# Editing a helical minibinder against a stress-response A/B barrel protein

The binder covered a surface formed mainly by two loops of its target, a stress-response A/B barrel domain-containing protein. One loop presented a proline among polar and small residues, and the other a leucine followed by lysine, asparagine and aspartate. All structures and binding outcomes described here were computed, and none came from an assay.

Target sequence: MSTSKEWIRHMVIFDLKHPQGSSEAAAFLEDGERILTSIPYVRQFAASGQISLKNDYQYVFTMDFKDEEDYRLYNEHSSHASFVKERWESEVSRFLEIDFRVPAGASS

Starting binder, 72 residues: SEEESEKAKEFRRMFKIALRRFKRQLKRVLEHQKKKKKDGDENEEEFFELLMQAIQNFIEQFILILRYFLAD

In silico complex, binder last:
Amino acid sequence: MSTSKEWIRHMVIFDLKHPQGSSEAAAFLEDGERILTSIPYVRQFAASGQISLKNDYQYVFTMDFKDEEDYRLYNEHSSHASFVKERWESEVSRFLEIDFRVPAGASS
Amino acid sequence: SEEESEKAKEFRRMFKIALRRFKRQLKRVLEHQKKKKKDGDENEEEFFELLMQAIQNFIEQFILILRYFLAD
Repeated sequence: MSTSKEWIRHMVIFDLKHPQGSSEAAAFLEDGERILTSIPYVRQFAASGQISLKNDYQYVFTMDFKDEEDYRLYNEHSSHASFVKERWESEVSRFLEIDFRVPAGASS
Repeated sequence: SEEESEKAKEFRRMFKIALRRFKRQLKRVLEHQKKKKKDGDENEEEFFELLMQAIQNFIEQFILILRYFLAD
């Protein structure tokens, strides 16, 4: 069921300045999902808690793009730029971006 | 033995990670309460709930570490 075509999985693991369990943390995650999934090109979006015992990041966003053009258009989209400027820069305390290739339509 | 030494190193690494996560969460809870108090929006019930959640999360992580290293 895997195809020969590969998608790009964009993963960001991150911490918030807000405590886990606070309404502010919940609002960031909910708003991030709503805003980022409103952007064309975004596929298979998931927001999750990080559970490995071998790192100390709190949260994960993942999303897929069919190709590099879609990924570029996502990065250039005004909603993405606004979310980064208005929410990400002030509320995220640290993060790591991890991009890799996956078979088309792979779930996270 | 060398095998026991490597297992102890891995346990210490995982525990240090869990402890660092807990310390960061405590800092976030304390700073959150300070900000709420400064803004006139203080909620002591929320503060203790977030504090207890941080403690419970640390205990759960420690139990998972123990299970990882004590599993047969």

At the proline loop, binder Gln25, Arg28, Val29, His32 and Leu50 gathered around target Pro19. At the leucine loop, binder Met14, Leu64 and Ile65 met target Leu53, while binder Ile17 lay along target Lys54, Asn55 and Asp56. Salt bridges joined binder Arg20 and Arg24 to target Asp56, and binder Glu10, Arg28 and Lys36 to target Lys54, Asp15 and Glu24, respectively.

Each variant was made from the current lead, the best design up to that point, beginning with this one.

## p.Leu50Glu + p.Ile65Met

This variant was predicted to bind more weakly than the starting design and was dropped. Binder Leu50 had covered target Pro19, Gly21 and Ser22, whereas glutamate reached only the proline. Binder Met65 merely grazed target Leu53, and binder Leu64 lost its contact there. Nonpolar contact thinned at both loops, so either edit could have been responsible.

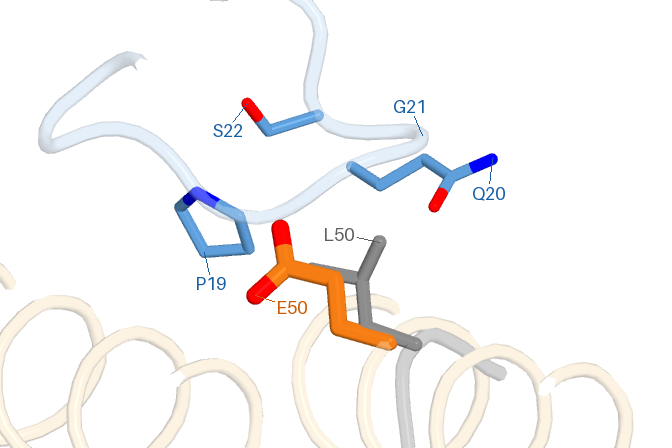
Binder edit p.Leu50Glu, with the old side chain in gray, the new one in orange and target Pro19, Gln20, Gly21 and Ser22 in blue. These views use one predicted model apiece and draw its polar contacts as dashes; some don't hold up in repeat predictions, and the text doesn't count them.

## p.His32Tyr + p.Leu50Asn

Relative to the current lead, this pair was expected to bind far worse, and it was discarded. Binder His32 and Leu50 had both rested against target Pro19. The variant could not be placed reliably on the target, so no new contacts were available to explain the loss.

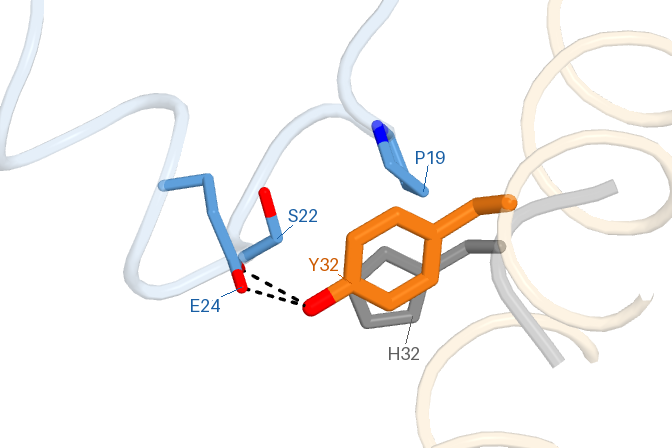
Binder edit p.His32Tyr near target Pro19, Ser22 and Glu24.

## p.Gln25Asn + p.Leu26Ile

The computed verdict was stabilizing for binding, and this variant became the current lead. The shorter amide of binder Asn25 kept the hydrogen bond to the backbone of target Gln20 but gave up contact with target Pro19. Binder Asn57 gained a hydrogen bond to the same glutamine, which may have helped. Binder position 26 had no lasting target contact before or after, though an indirect contribution remained possible.

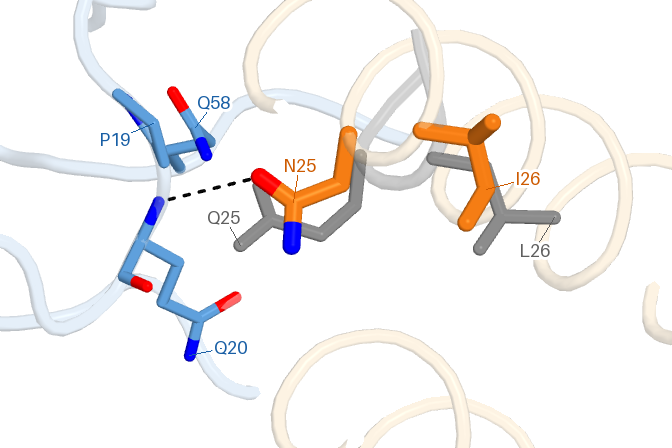
Binder edits p.Gln25Asn + p.Leu26Ile with target Pro19, Gln20 and Gln58.

## p.Glu10Asp + p.Arg13Val

This variant was predicted to bind on par with the current lead and was not adopted. Shortening binder Glu10 broke its salt bridge with target Lys54, while replacing binder Arg13 removed a positive charge near that lysine. The lost attraction and relieved repulsion may have cancelled, or neither mattered much.

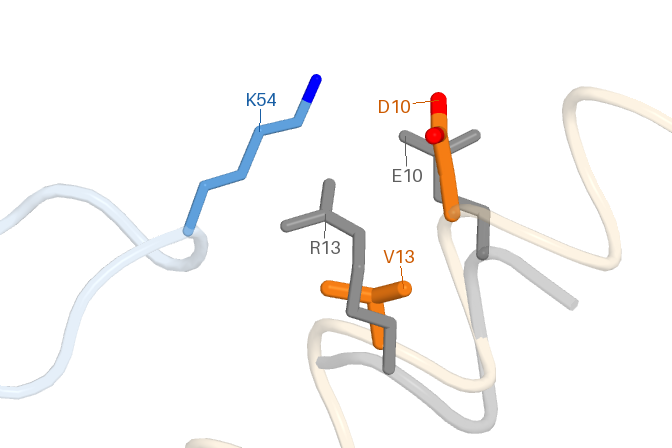
Binder edits p.Glu10Asp + p.Arg13Val with target Lys54.

## p.Arg20Tyr + p.Asn25Leu

Against the current lead, modelled binding was far worse, and neither edit was kept. Binder Arg20 had paired with target Asp56, and binder Asn25 had bonded to the backbone of target Gln20. Tyrosine lacks the charge and leucine the amide for those roles, but with no dependable bound arrangement, that explanation remained an inference.

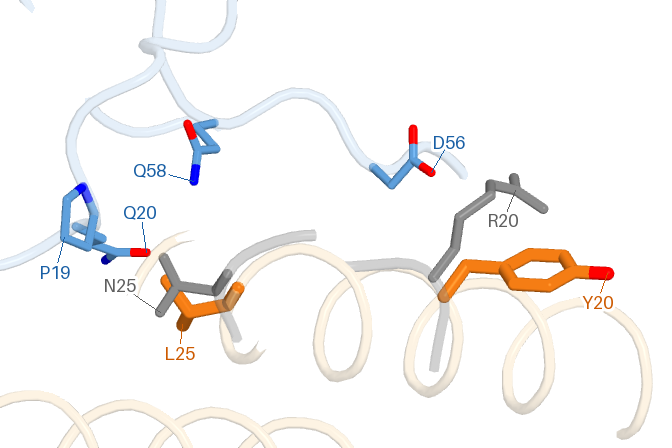
Binder edits p.Arg20Tyr + p.Asn25Leu with target Pro19, Gln20, Asp56 and Gln58.

## p.Gln61Arg + p.Phe62Leu

These edits were computed to stabilize binding, and both were carried forward. Binder Gln61 had only brushed target Leu53, whereas arginine lay against it and hydrogen-bonded to the backbone of target Ser52. Arginine suits such a loop because its long stem offers nonpolar contact and its tip donates bonds to backbone carbonyls. Binder position 62 made no sustained target contact, and binder Asn25 switched its bond from target Gln20 to Gln58. The arginine was the more visible explanation, although it was not tested alone.

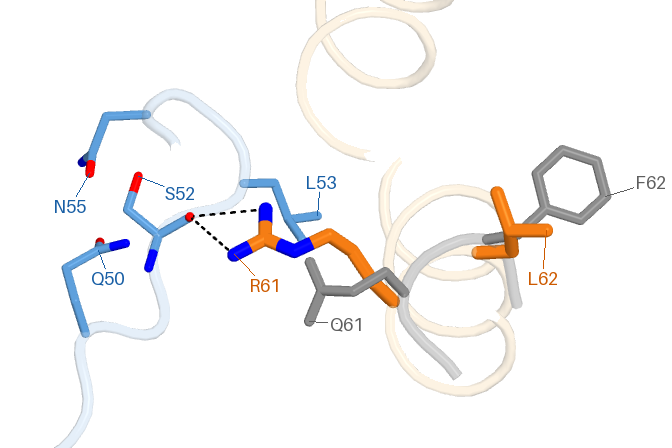
Binder edits p.Gln61Arg + p.Phe62Leu with target Gln50, Ser52, Leu53 and Asn55.

## p.Arg21Gln + p.Arg61Gln + p.Tyr68Phe

Weaker binding than the current lead was predicted, and the variant was set aside. Restoring binder Gln61 removed the bond to target Ser52 and most of the contact with target Leu53. Binder Phe68 lost the tyrosine's faint contact with target Leu53 and Lys54. Binder Gln21 bonded to the backbone of target Asp56, a residue its predecessor had leaned on, but this apparently did not compensate.

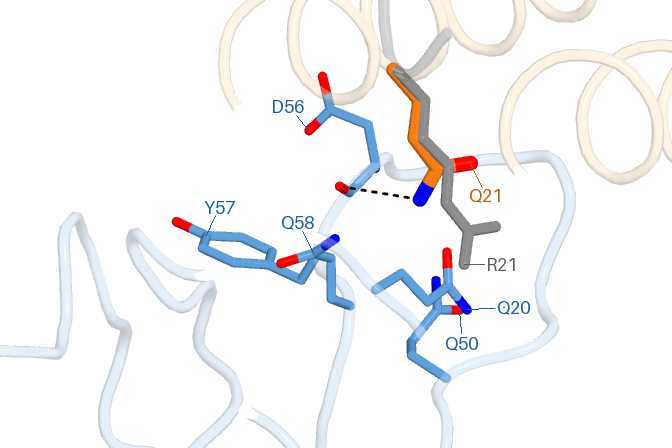
Binder edit p.Arg21Gln with target Gln20, Gln50, Asp56, Tyr57 and Gln58.

## p.Arg21Glu + p.Arg28Glu + p.Leu50Ile

Relative to the current lead, this combination was expected to bind worse and was dropped. Binder Arg28 had formed a salt bridge with target Asp15, bonded to the backbone of target Leu16 and covered target Lys17 through Pro19. Glutamate retained only the proline contact and bonded to target Gln58, which binder Asn25 released. Binder Ile50 fell short of target Ser22, and binder Glu21 put an acid against target Asp56. Added negative charge and reduced loop coverage plausibly outweighed new contacts from binder Arg24, including a salt bridge with target Asp15.

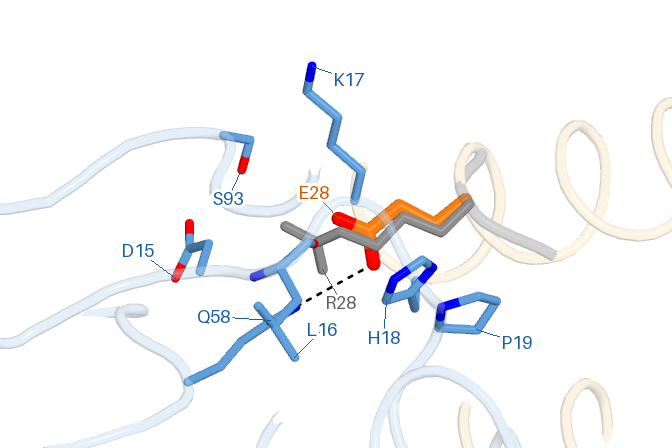
Binder edit p.Arg28Glu with target Asp15 through Pro19, Gln58 and Ser93.

## p.Arg24Lys + p.Arg28Tyr

The predicted effect was destabilizing for binding, so the current lead stood. Binder Lys24 kept the salt bridge with target Asp56 and added one with target Asp15, while remaining near the like charge of target Arg94. Binder Tyr28 touched target Lys17 and Pro19 and bonded to target Ser93, but lost the arginine's links to target Asp15, Leu16 and His18. The contacts pointed toward binder position 28 without isolating it.

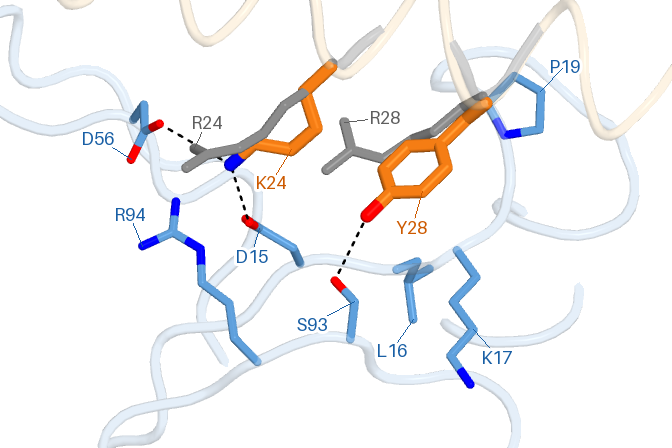
Binder edits p.Arg24Lys + p.Arg28Tyr with target Asp15, Lys17, Pro19, Asp56, Ser93 and Arg94.

## p.Asn57Ala + p.Ile65Val

This variant was modelled as binding about as well as the current lead and was not retained. Binder Ala57 skimmed target Gln20 as asparagine had, and the smaller binder Val65 still reached target Leu53. Binder Arg21 gained a bond to the backbone of target Tyr57, and binder Asn25 returned from target Gln58 to the Gln20 backbone. Both trims seemed tolerable because the existing contacts survived.

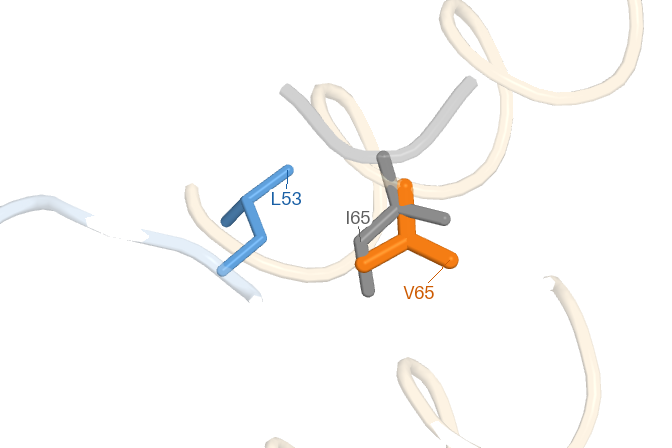
Binder edit p.Ile65Val beside target Leu53.

## p.Arg28Thr + p.Leu66Ile + p.Leu70Phe

Compared with the current lead, this variant was predicted to bind better, and all its edits were carried forward. Binder Thr28 gave up the salt bridge with target Asp15 and the bond to target Leu16, yet still covered target Lys17, His18 and Pro19. Glutamate and tyrosine had both lost the histidine, suggesting that fit along this loop mattered more than charge pairing. Binder Arg61 also gained a bond to the backbone of target Leu53. Binder positions 66 and 70 had no persistent target contact but could have contributed indirectly.

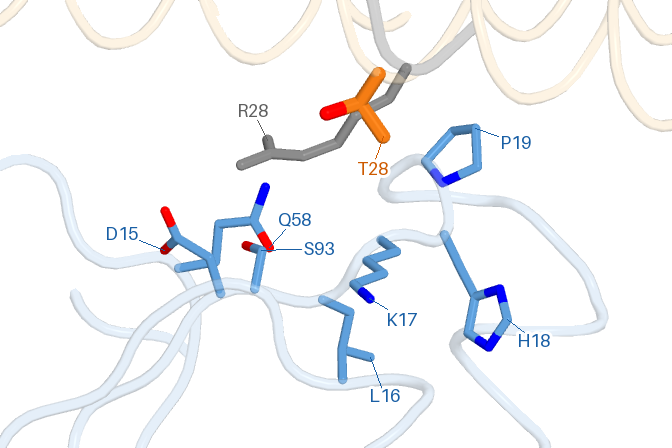
Binder edit p.Arg28Thr with target Asp15 through Pro19, Gln58 and Ser93.

## p.Ala8Met + p.Met14Leu + p.Asp39Ala

The computed verdict was neutral for binding, and the edits were left out. Binder Leu14 preserved the methionine's contact with target Leu53 and also reached target Lys54, so either nonpolar side chain appeared adequate. Binder positions 8 and 39 did not engage the target consistently in either form.

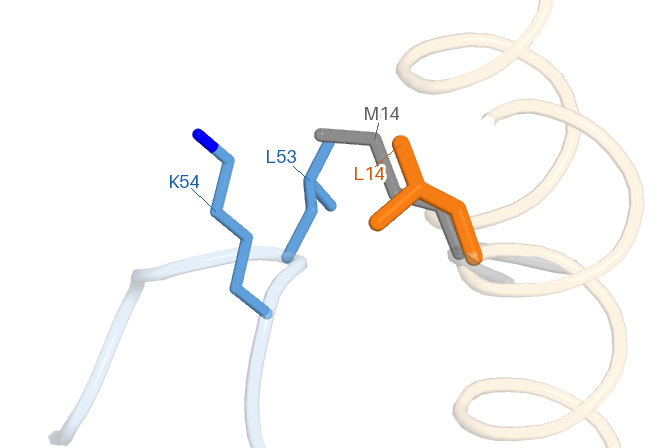
Binder edit p.Met14Leu beside target Leu53 and Lys54.

## p.His32Phe + p.Gln33His

Binding was expected to match that of the current lead, which stayed in place. Binder Phe32 kept a ring against target Pro19 and extended to target Glu24, while binder position 33 remained uninvolved. Binder Arg24 also came against target Arg94. The extra contact brought no evident benefit.

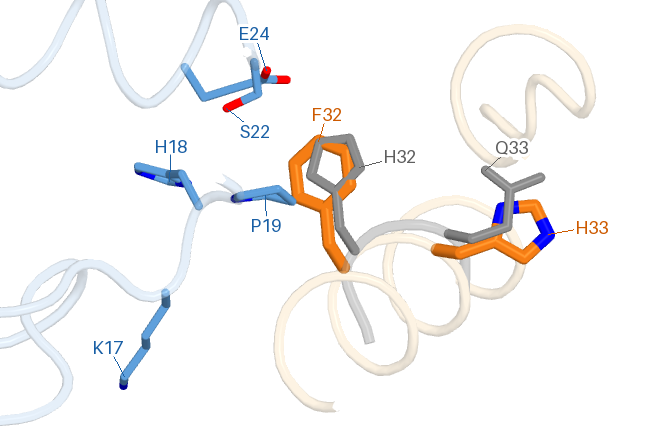
Binder edits p.His32Phe + p.Gln33His with target Lys17, His18, Pro19, Ser22 and Glu24.

## p.Lys35Arg + p.Glu45Gly

Relative to the current lead, predicted binding was about the same, and the pair was not adopted. Binder Arg35 bonded to the backbone of target Lys17, where the original lysine had no regular partner. Binder position 45 stayed out of the interface. The new bond may have been worth little, or glycine's low helix propensity may have offset it.

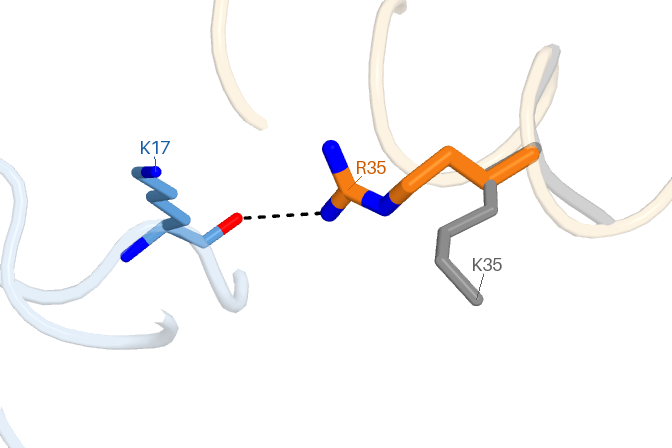
Binder edit p.Lys35Arg beside target Lys17.

## p.Ile17Lys + p.Arg20Lys + p.Asn57Ser

These edits were computed to be strongly destabilizing for binding and were rejected. Binder Ile17 had fitted against target Lys54 through Asp56, but lysine only skimmed that stretch. Binder Lys20 failed to keep the salt bridge with target Asp56 despite its positive charge. Binder Ser57 lost a marginal contact with target Gln20, and binder Arg61 lost backbone bonds to target Leu53 and Asn55. Together, the edits appeared to loosen the hold on the leucine loop.

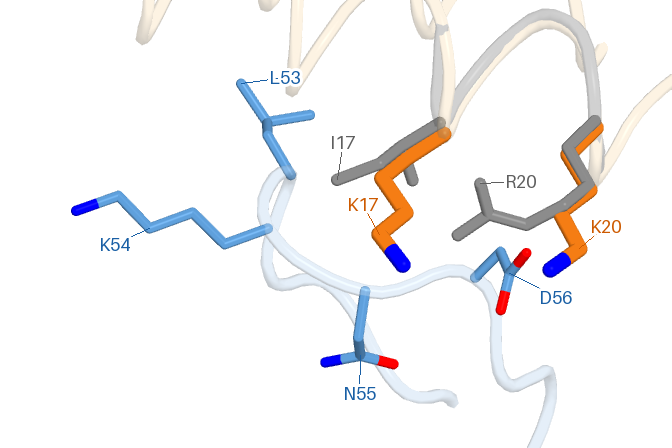
Binder edits p.Ile17Lys + p.Arg20Lys with target Leu53 through Asp56.

## p.Val29Phe + p.Leu50Ala

This variant was predicted to bind much more weakly than the current lead and was discarded. Binder Val29 and Leu50 had both touched target Pro19. Phenylalanine might have crowded the proline while alanine left a gap, but the variant's placement was too uncertain to confirm either idea.

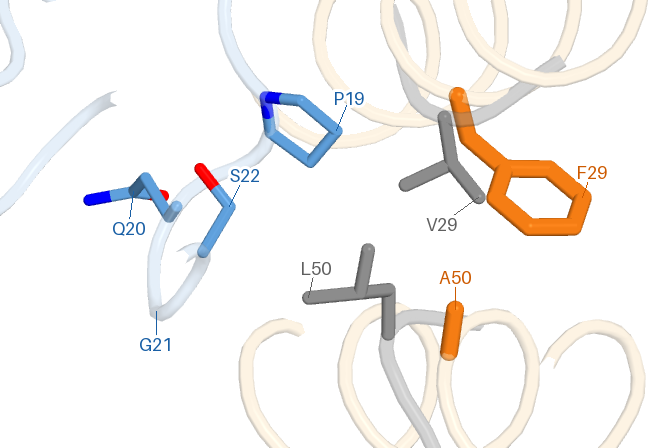
Binder edits p.Val29Phe + p.Leu50Ala with target Pro19 through Ser22.

## p.Arg61Asn + p.Leu64Phe

Against the current lead, this pair was expected to bind far worse and was not kept. Both new side chains still met target Leu53, but binder Asn61 lacked the arginine's bonds to the backbone of target Ser52, Leu53 and Asn55, presumably being too short. Binder Arg21 picked up backbone bonds to target Ser52 and Asn55, and binder Ile17 reached target Leu53, without making up the difference. The bulk of binder Phe64 may also have hurt.

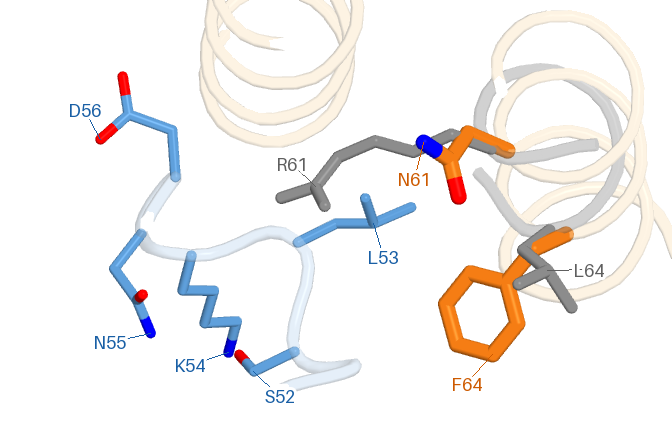
Binder edits p.Arg61Asn + p.Leu64Phe with target Ser52 through Asp56.

## p.Glu10Ser + p.Lys36Gln + p.Leu50Met

The modelled effect was strongly destabilizing for binding, and the current lead was retained. The salt bridges from binder Glu10 to target Lys54 and binder Lys36 to target Glu24 disappeared. Binder Met50 touched target Pro19 but missed Gly21 and Ser22, and binder Arg61 lost its bond to target Leu53. Losing the binder Glu10 bridge had been tolerated earlier, alongside p.Arg13Val, which tentatively implicated the other edits.

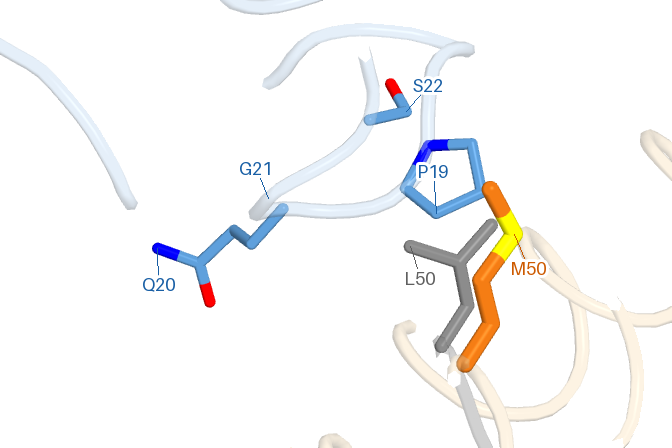
Binder edit p.Leu50Met with target Pro19 through Ser22.

## p.Arg20His + p.Arg61Ser

Weaker binding than the current lead was predicted, and the variant was dropped. Binder His20 made only glancing contact with target Asp56 in place of a salt bridge. Binder Ser61 no longer held the leucine loop, and binder Ile65 slipped off target Leu53. Binder Arg21 and Arg24 gained backbone bonds to target Asn55 and Asp56, respectively, but these seemed insufficient to replace the missing arginines.

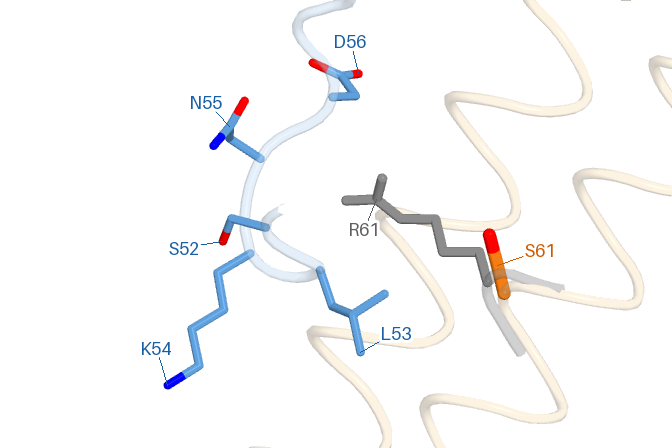
Binder edit p.Arg61Ser with target Ser52 through Asp56.

## p.Gln25Asn + p.Leu26Ile + p.Arg28Thr + p.Gln61Arg + p.Phe62Leu + p.Leu66Ile + p.Leu70Phe

These accumulated edits gave the best design overall. It was predicted to bind far better than the starting design, and its interface was modelled with confidence.

Final binder: SEEESEKAKEFRRMFKIALRRFKRNIKTVLEHQKKKKKDGDENEEEFFELLMQAIQNFIERLILIIRYFFAD

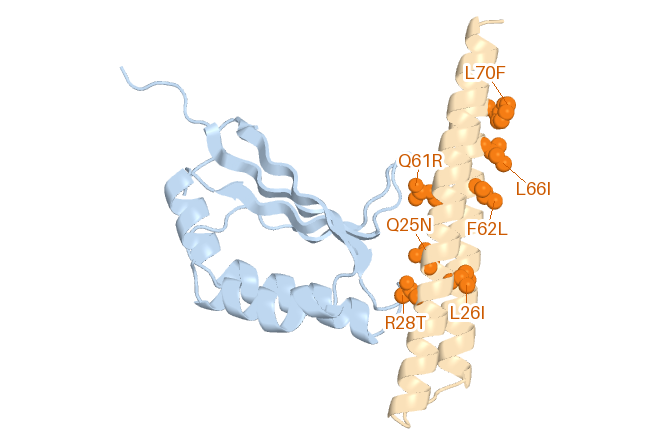
The whole final complex, with the target in pale blue, the binder in pale orange and side chains that differ from the start as orange spheres.

## What this target wants from a binder

Because every variant combined edits, preferences at single positions remained inferences. At the leucine loop, the predictions favored arginine at binder position 61, long enough to lie against target Leu53 and bond to the surrounding backbone. They also favored binder Arg20 opposite target Asp56, supported by binder Arg24, with nonpolar Ile17 nearby on the same helix. Aliphatic side chains at binder positions 14, 64 and 65 suited target Leu53, with leucine tolerated at 14 and valine at 65.

At the proline loop, the predictions favored binder Leu50 spanning target Pro19, Gly21 and Ser22, and a side chain such as threonine at binder position 28 that followed target Lys17 through Pro19. The binder's compact Val29, hydrogen-bonding Asn25 and a ring at position 32 completed this patch, with binder Lys36 paired to target Glu24.

Every variant that replaced binder Arg20, Leu50 or Arg61 had weaker predicted binding, even when the substitute was chemically similar. The predictions also disfavored combinations with lysine at binder position 17, acids at 21 and 28, or aromatic bulk at 28, 29 or 64. Extra contacts at the rim made little difference, and the favored designs kept a close fit to both loops.